Scientist: The starting design is an antibody Fv against a TerB family tellurite resistance protein from Luteimonas, possibly a single domain of it.

The target: MPERLPPHLQLALASVPVFTNDGKLDLGELERLLALALADHVLDDDEKRVVANVLDRAEADGVDADVLLRIQEIRSEHALG

The starting Fv: VH: QVQLVQSGAEVKKPGASVKVSCKASGYNITGLFIHWVRQAPGQGLEYMGWIFIKNGKTNYAQKFQGRVTMTRDTSISTVYMEVRRLRSDDTAVYYCATLSPRQDVWGQGTLVTVSS VL: DIVMTQSPSSLSASVGDRVTITCRASQNIRNALHWYQHEPGKAPKLLIYAADKLKGGVTSRFSGSGSGTDFTLTISTLQPEDFATYYCLQAKIFPLTFGGGTKVDIK

Predicted structure:
Amino acid sequence: MPERLPPHLQLALASVPVFTNDGKLDLGELERLLALALADHVLDDDEKRVVANVLDRAEADGVDADVLLRIQEIRSEHALG
Amino acid sequence: QVQLVQSGAEVKKPGASVKVSCKASGYNITGLFIHWVRQAPGQGLEYMGWIFIKNGKTNYAQKFQGRVTMTRDTSISTVYMEVRRLRSDDTAVYYCATLSPRQDVWGQGTLVTVSS
Amino acid sequence: DIVMTQSPSSLSASVGDRVTITCRASQNIRNALHWYQHEPGKAPKLLIYAADKLKGGVTSRFSGSGSGTDFTLTISTLQPEDFATYYCLQAKIFPLTFGGGTKVDIK
């Protein structure tokens, strides 16, 4: 069964190519995730956990410093843990 | 808001080790990456690496790989940075920091002096 | 590692002067360049991030410009409290690297 997520989160997660040919989230992709998932939306704790897990996976696959530092700000700004 | 408070100054002999602590307080501490930066007397700022509080993952600048270990204790919201096999050129003020532009927070610095 | 070449290493200027400080990166870092002010005995303070964005709460006498490899920090009207050492920081690729610093002495 798919998770009960609002449509904007489902779209945002589908739009983030965590596994591109190079396997690395870039800054443009991260800003798209922000726009779709977090801008103008309030997430509950379960939805925050889903976004945090996506960011955890991106970090584990490796990111450049500008992306990592932006992720730190996003986690803090949106209480994503 | 986030605050970082570091342990006090240390005097060590060459060959010893030093472990500097950085206690984080404020909101959402587990989501923080803590970066370490040092400054030797009369020198510029030098980046050492980071630790992620949530899971303890680390990344070290190549110069420090093998001599530096970063750890954390989430129960007291504290990270540690240890430098082993100290040399006189490890004398420096050591800072912990978040280094994120929209959340720029630094510890007060810890002077480590390595002398015989 | 990306080398950041900062100049000048020091300068002396009078209150009211316009001061410019430059950093050159050894490779393209786009706009991932930040400027810090550092006073002895204090932690560094962020002034400018992403090459040209003023950190909240920082006086508008400070401005940044540049992209790619060449970057400039400008203090439009030097004040006595601007006595400090200034560092650029590239934040594009780990390990992060600082420029060598510019010590600004007020005459």
């Amino acid at each position: 069964m798919p998770e009960r997520l609002p449509p904007h989160l489902q779209l945002a997660l589908a739009s983030v190519p965590v596994f591109t040919n190079d396997g690395k989230l870039d800054l443009g992709e991260l800003e798209r995730l922000l726009a779709l998932a977090l801008a103008d939306h309030v997430l509950d704790d379960d939805e925050k956990r889903v976004v945090a897990n996506v960011l955890d996976r991106a970090e584990a696959d490796g990111v450049d410093a500008d992306v990592l530092l932006r992720i730190q700000e996003i986690r803090s700004e949106h209480a994503l843990g | 808001q986030v605050q970082l408070v570091q342990s006090g100054a240390e005097v060590k002999k060459p060959g010893a080790s030093v472990k500097v602590s950085c206690k984080a307080s404020g909101y959402n501490i587990t989501g923080l990456f803590i970066h370490w930066v040092r400054q030797a007397p009369g020198q510029g700022l030098e980046y050492m690496g980071w630790i992620f509080i949530k899971n303890g993952k680390t990344n070290y600048a190549q110069k420090f790989q093998g001599r530096v270990t970063m750890t954390r204790d989430t129960s007291i919201s504290t990270v540690y940075m240890e430098v082993r096999r100290l040399r006189s050129d490890d004398t420096a003020v050591y800072y912990c920091a978040t280094l994120s532009p929209r959340q720029d927070v630094w510890g007060q610095g810890t002077l480590v002096t390595v002398s015989s | 590692d990306i080398v950041m070449t900062q100049s000048p290493s020091s300068l002396s200027a009078s209150v009211g002067d316009r001061v410019t400080i430059t950093c050159r990166a050894s490779q393209n870092i786009r706009n991932a360049l930040h400027w810090y002010q550092h006073e002895p005995g204090k932690a560094p303070k962020l002034l400018i991030y992403a090459a040209d964005k003023l950190k909240g709460g920082v006086t508008s006498r400070f401005s940044g410009s540049g992209s790619g490899t060449d970057f400039t920090l400008t203090i439009s009207t030097l004040q006595p409290e601007d006595f400090a050492t200034y560092y650029c920081l590239q934040a594009k690729i780990f390990p992060l690297t600082f420029g060598g610093g510019t010590k600004v002495d007020i005459k």

How does it sit?

Colleague: These complexes are models, and every binding outcome is a prediction drawn from them rather than a measurement. Numbering runs sequentially along each chain. HC marks the binder's heavy chain and LC its light chain, and unmarked residues are the target's.

The Fv lies along the target's C-terminal helix. LC CDR3 meets Ala65, Asp66 and Leu68 near its start, and HC CDR3 meets Gln72, Glu73 and Ser76 farther along. HC CDR1 and CDR2 reach from Glu59 and Leu68 to the tail at Ala79 and Gly81.

Scientist: What does HC Pro101Lys do? The proline only grazes Glu73.

Colleague: The mutant is level with the start by the score, so the start remains the running best. The lysine forms a salt bridge with Glu73, but HC Arg102 loses its packing and backbone hydrogen bond there. The gain and loss may cancel.

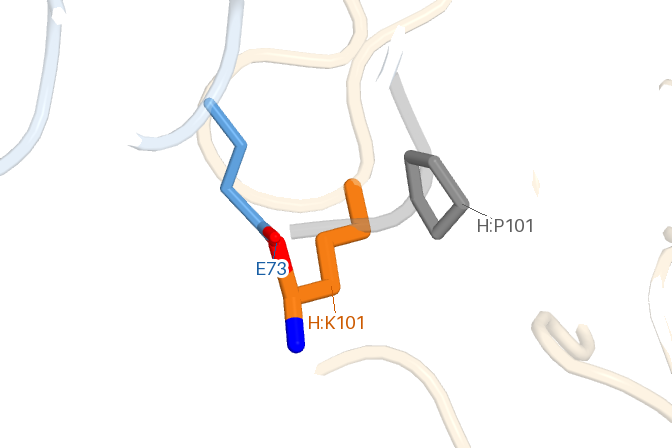
HC Pro101Lys beside Glu73, with the old side chain gray, the new one orange and target residues blue. The close-ups each come from a single predicted structure, whose polar contacts are dashed; some don't hold up in repeat predictions, and the text doesn't count them.

Scientist: And HC Gly31Leu, where the glycine brushes Arg75 and Gly81?

Colleague: It outperforms in silico and becomes the running best. Leucine packs against both residues, probably filling space that glycine leaves empty. HC Lys54 loses its salt bridge to Asp56, but also its unfavorable closeness to Arg75.

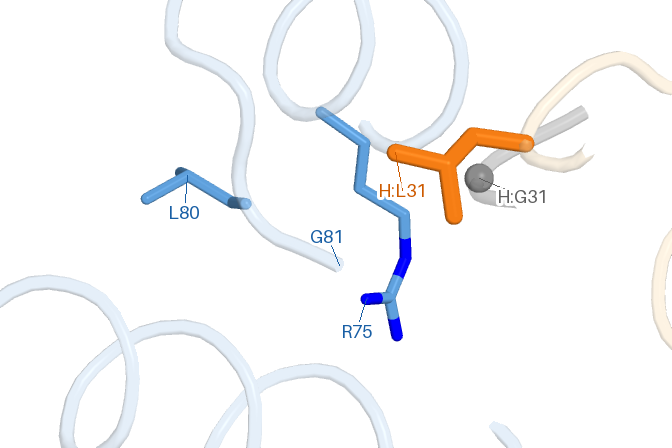
HC Gly31Leu with Arg75, Leu80 and Gly81.

Scientist: What about HC Phe33Ser together with LC Phe94Leu? The first ring rests on Gln72, the second on Ala65 and Leu68.

Colleague: The pair comes out ahead in the prediction, and both carry forward. The serine still meets Gln72, while the leucine keeps Ala65 but not Leu68. HC Leu31 gains Leu80, HC Leu32 gains Ser76, and HC Phe52 packs against Arg75. Smaller side chains may let the loops settle closer, though neither mutation can be credited alone.

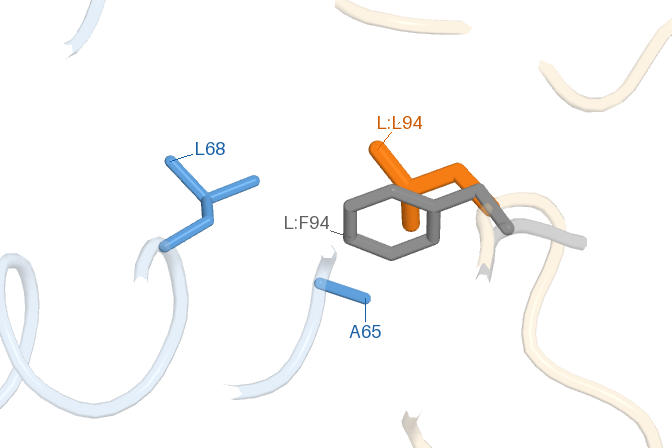
LC Phe94Leu with Ala65 and Leu68.

Scientist: HC Asp104 has no lasting contact with the target. Does HC Asp104Asn matter?

Colleague: It is inferior by the score, so the aspartate stays. The asparagine makes no steady contact either, but the pose shifts. HC CDR1 gains backbone hydrogen bonds to Ser76 and Gln72, while HC Leu31 leaves Ala79 and Leu80. The aspartate may help shape HC CDR3.

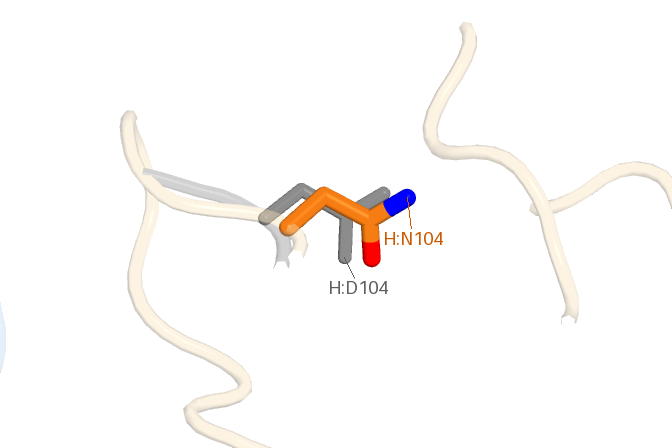
HC Asp104Asn, with the old binder laid onto the new pose and no target residue near enough to draw.

Scientist: How about LC Ala91Arg with LC Leu94Gly? The alanine hydrogen-bonds to Asp66, backbone to backbone, and the leucine sits against Ala65.

Colleague: This mutant underperforms badly in silico and is dropped. No reliable pose emerges. Arginine might crowd the backbone pairing, and glycine might cost packing, but their effects can't be separated here.

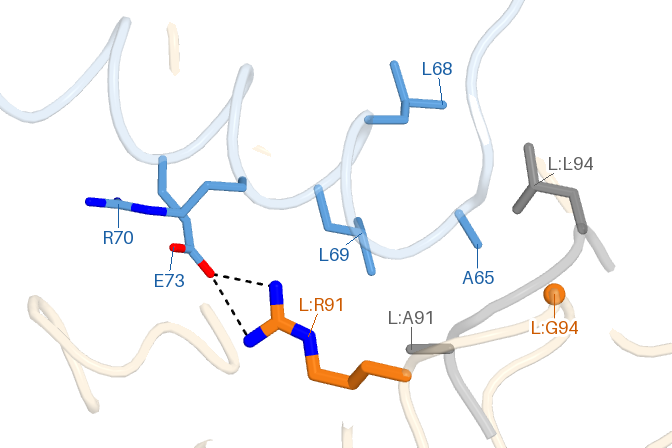
LC Ala91Arg and LC Leu94Gly with Ala65, Leu68, Leu69, Arg70 and Glu73.

Scientist: What of LC Lys92Arg? The lysine forms salt bridges with Asp64 and Asp66, and its backbone bonds to that of Ala65.

Colleague: The prediction has it about even with the running best, which stands. Arginine keeps the Asp64 bridge and the backbone bond. The Asp66 bridge goes, while LC Arg30 gains one to Asp64. Either positive side chain seems to suit this acidic patch.

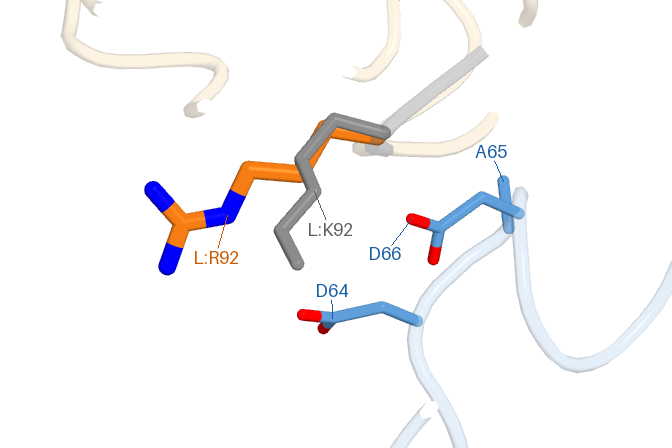
LC Lys92Arg with Asp64, Ala65 and Asp66.

Scientist: HC Leu31 now lies against Arg75, Ser76, Ala79, Leu80 and Gly81. What happens with HC Leu31Asn?

Colleague: It comes out behind in the prediction, so leucine stays. Asparagine hydrogen-bonds to the Gly81 backbone but packs only on Ala79, and HC Leu32 loses Ser76. Broad nonpolar coverage appears to be worth more here than that polar bond.

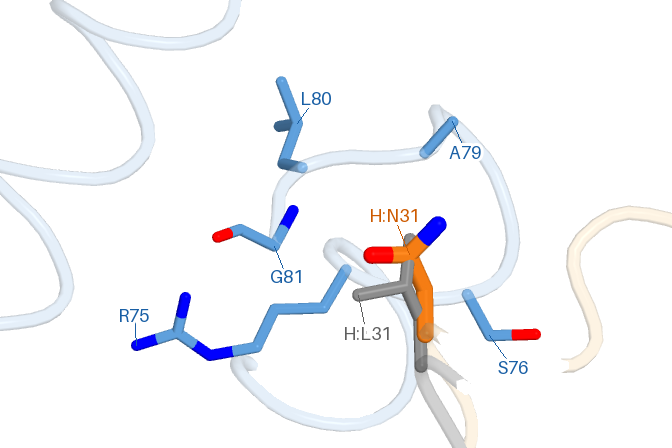
HC Leu31Asn with Arg75, Ser76, Ala79, Leu80 and Gly81.

Scientist: And HC Tyr27Pro? At this stage the tyrosine has no stable target contact.

Colleague: The mutant is superior by the score and takes over as the running best. Proline has no stable contact either. HC Lys57 gains a salt bridge to Glu59, while HC Leu31 loses Leu80 and HC Lys54 stops packing on Gly81. Proline may stiffen HC CDR1 usefully, but the contacts don't establish that.

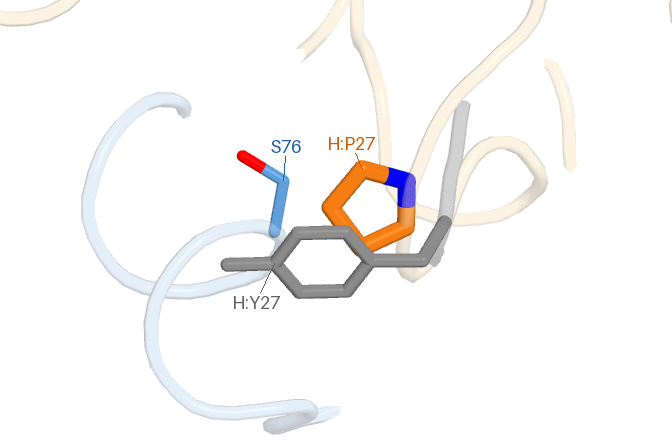
HC Tyr27Pro near Ser76.

Scientist: What does LC Leu94Ala do, given that the leucine presses on Ala65?

Colleague: It falls far behind in the prediction and is discarded. Alanine hardly reaches Ala65. HC Ser33 gains hydrogen bonds to Gln72, but HC His35 loses its own, and HC Leu31 leaves Ala79. This position probably needs enough nonpolar bulk to brace the start of the helix.

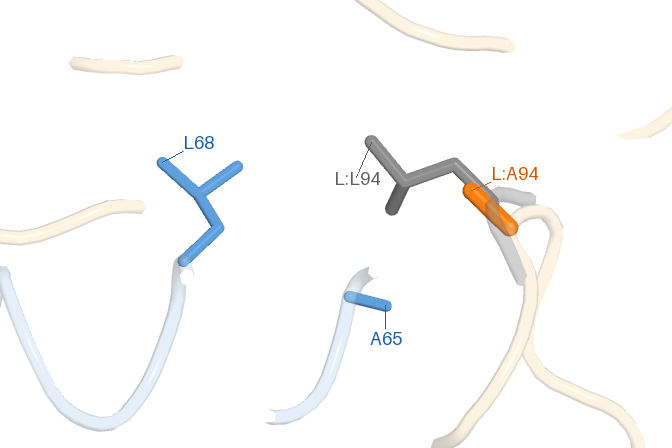
LC Leu94Ala with Ala65 and Leu68.

Scientist: HC Ser100 packs against Glu73 and hydrogen-bonds to it. How does HC Ser100Thr fare?

Colleague: The score is essentially unchanged, and serine stays. Threonine loses the hydrogen bond but packs on Leu69 as well as Glu73, and HC Gln103 bonds to Ser76. It looks like an even trade between small, neutral side chains.

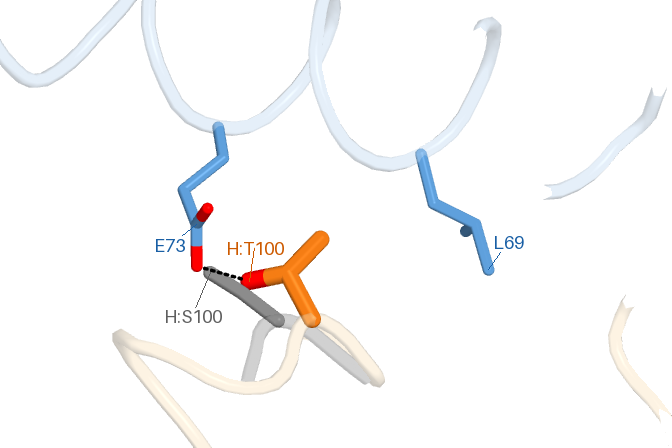
HC Ser100Thr with Leu69 and Glu73.

Scientist: And LC Leu96Arg, where the leucine lightly touches Ala65 and Leu69?

Colleague: That is far inferior by the score, so it isn't kept. The model finds no dependable pose. A long, charged side chain probably fits poorly beside these nonpolar residues, however light the original contact.

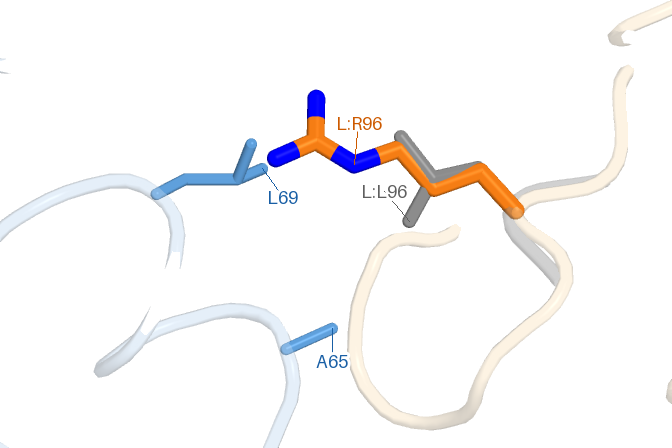
LC Leu96Arg laid onto the earlier design's pose, with Ala65 and Leu69.

Scientist: What about HC Leu32Asn? The leucine rests on Ser76.

Colleague: It performs about the same in silico, leaving the running best in place. Asparagine only skims Ser76, and HC Leu31 loses Arg75. The leucine's packing apparently contributes little.

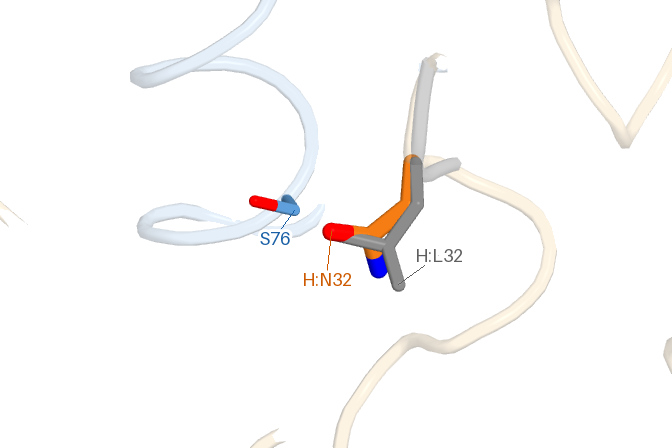
HC Leu32Asn beside Ser76.

Scientist: HC Asn28 hydrogen-bonds to the Ser76 backbone and packs on Ser76 and Ala79. What comes of HC Asn28Met?

Colleague: The mutant underperforms by a wide margin in silico, so asparagine stays. Methionine keeps the packing but loses the hydrogen bond, and the bridge from HC Lys57 to Glu59 also disappears. Backbone groups near a helix end often lack partners, which may be why an amide suits this spot.

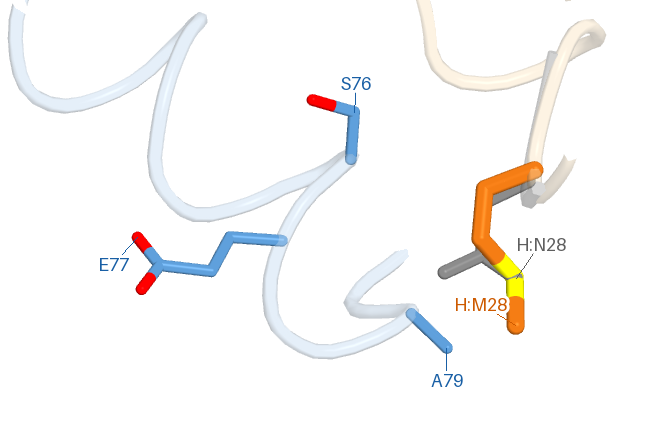
HC Asn28Met with Ser76, Glu77 and Ala79.

Scientist: And HC Ser33Gln, with the serine lying against Gln72?

Colleague: It is inferior by the score and is set aside. Glutamine packs on Leu68 and Gln72 and bonds to the Leu68 backbone, while HC Gln103 gains bonds to Gln72 and Ser76. But HC His35 loses Gln72, HC Leu31 loses Ser76, and HC Lys57 loses Glu59. The longer side chain seems to make its contacts at its neighbors' expense.

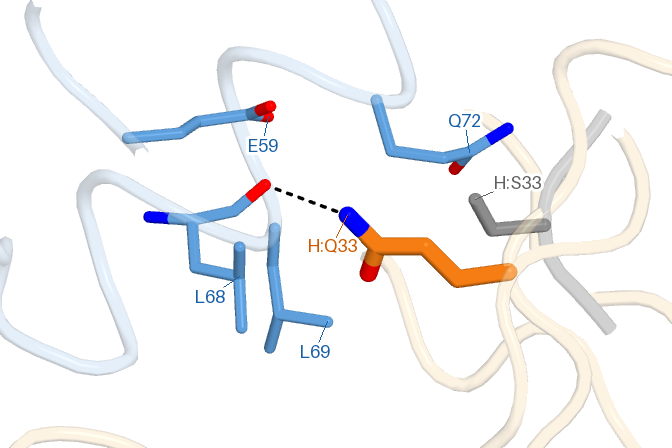
HC Ser33Gln with Glu59, Leu68, Leu69 and Gln72.

Scientist: How does HC Ser100Asp do, replacing the serine that bonds to Glu73?

Colleague: It comes out far behind in the prediction and is dropped. No trustworthy pose is found. Since serine and threonine both fit, the likely cause is repulsion between the new carboxylate and Glu73.

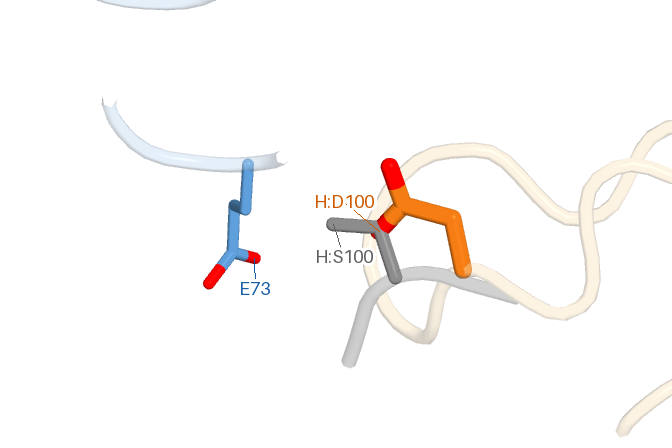
HC Ser100Asp beside Glu73.

Scientist: What about HC Gln103Asn? The glutamine makes only glancing contact with Glu73 and Ser76.

Colleague: The two tie by the score, so glutamine stays. Asparagine just grazes Glu73. Shortening the side chain probably costs little because it holds so little.

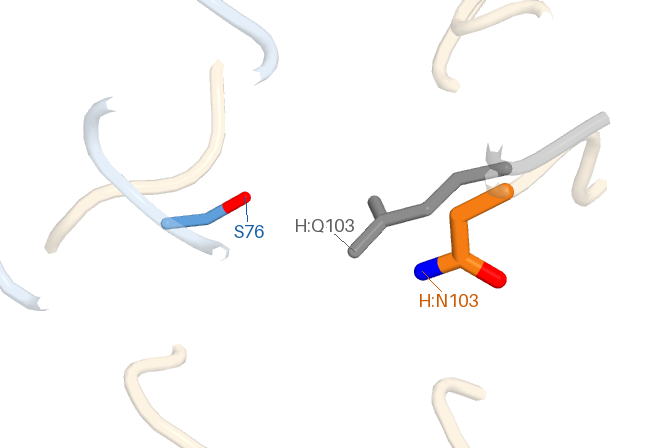
HC Gln103Asn near Ser76.

Scientist: And HC Leu32Gln, again replacing the leucine on Ser76?

Colleague: It comes out level in the prediction, and the running best holds. Glutamine swaps the packing for a hydrogen bond to Ser76. With leucine, asparagine and glutamine all alike, the position appears tolerant.

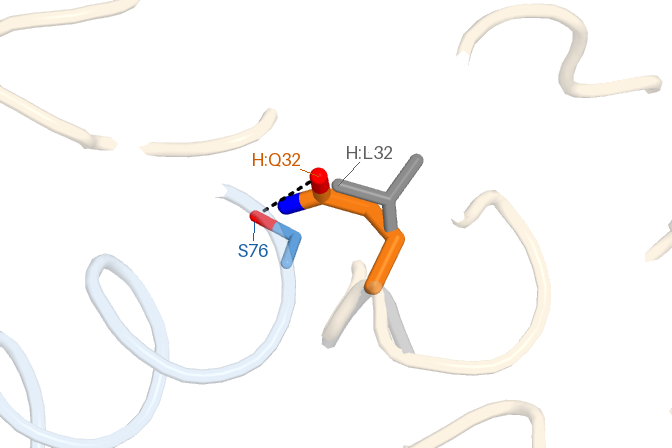
HC Leu32Gln beside Ser76.

Scientist: HC Arg102 packs on Arg70 and Glu73, with a salt bridge and a backbone hydrogen bond to the latter, though its charge is close to that of Arg70. What does HC Arg102Tyr do?

Colleague: It underperforms in silico, so arginine stays. Tyrosine keeps the packing and backbone bond but has no charge. The Glu73 salt bridge seems to outweigh any repulsion from Arg70.

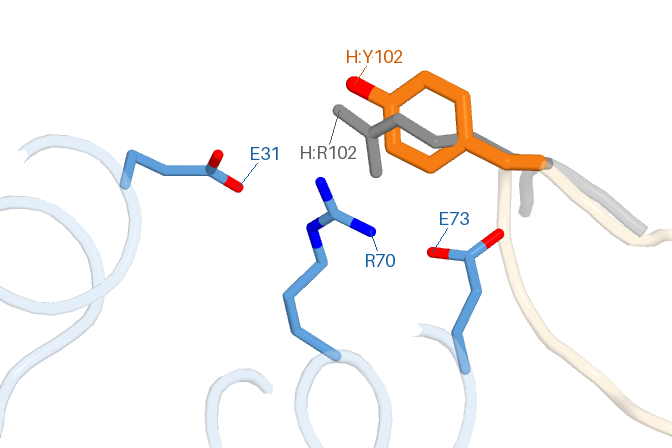
HC Arg102Tyr with Glu31, Arg70 and Glu73.

Scientist: Which design is best overall?

Colleague: The one carrying HC Tyr27Pro, HC Gly31Leu, HC Phe33Ser and LC Phe94Leu. It is far superior to the start by the score, and its interface is predicted with confidence.

Its sequence: VH: QVQLVQSGAEVKKPGASVKVSCKASGPNITLLSIHWVRQAPGQGLEYMGWIFIKNGKTNYAQKFQGRVTMTRDTSISTVYMEVRRLRSDDTAVYYCATLSPRQDVWGQGTLVTVSS VL: DIVMTQSPSSLSASVGDRVTITCRASQNIRNALHWYQHEPGKAPKLLIYAADKLKGGVTSRFSGSGSGTDFTLTISTLQPEDFATYYCLQAKILPLTFGGGTKVDIK

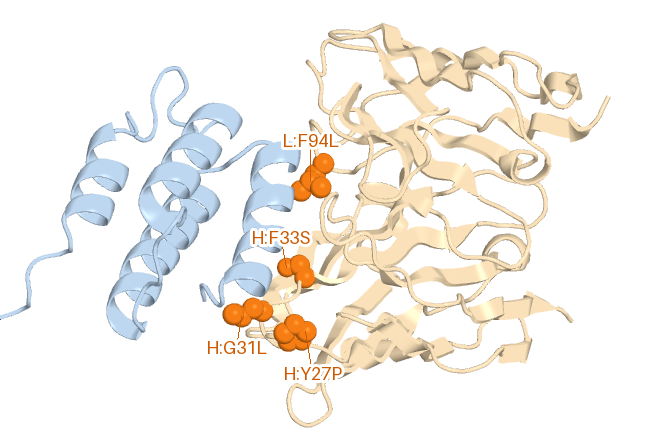
The whole final complex, with the target pale blue, the binder pale orange and side chains that differ from the start as orange spheres.

Scientist: So what does this target want from a binder?

Colleague: The predictions favor a hold on both ends of its C-terminal helix. At the start, LC Ala91 and LC Lys92 pair with the target's backbone, lysine or arginine at LC 92 meets Asp64, and leucine at LC 94 covers Ala65. At the tail, they favor leucine at HC 31 for packing and asparagine at HC 28 for the Ser76 backbone.

In between, Glu73 suits a small neutral residue at HC 100 and a positive one at HC 102. Gln72 suits serine at HC 33, with HC His35 bonding alongside. HC Trp50 and HC Phe52 cover Leu68 and Arg75, and HC Lys57 pairs with Glu59. Proline at HC 27 and aspartate at HC 104 seem to help indirectly, while HC 32 and HC 103 tolerate the swaps tried.

The predictions argue against a negative charge facing Glu73, arginine at LC 96, a very small residue at LC 94, and new contacts that come at the cost of neighboring ones.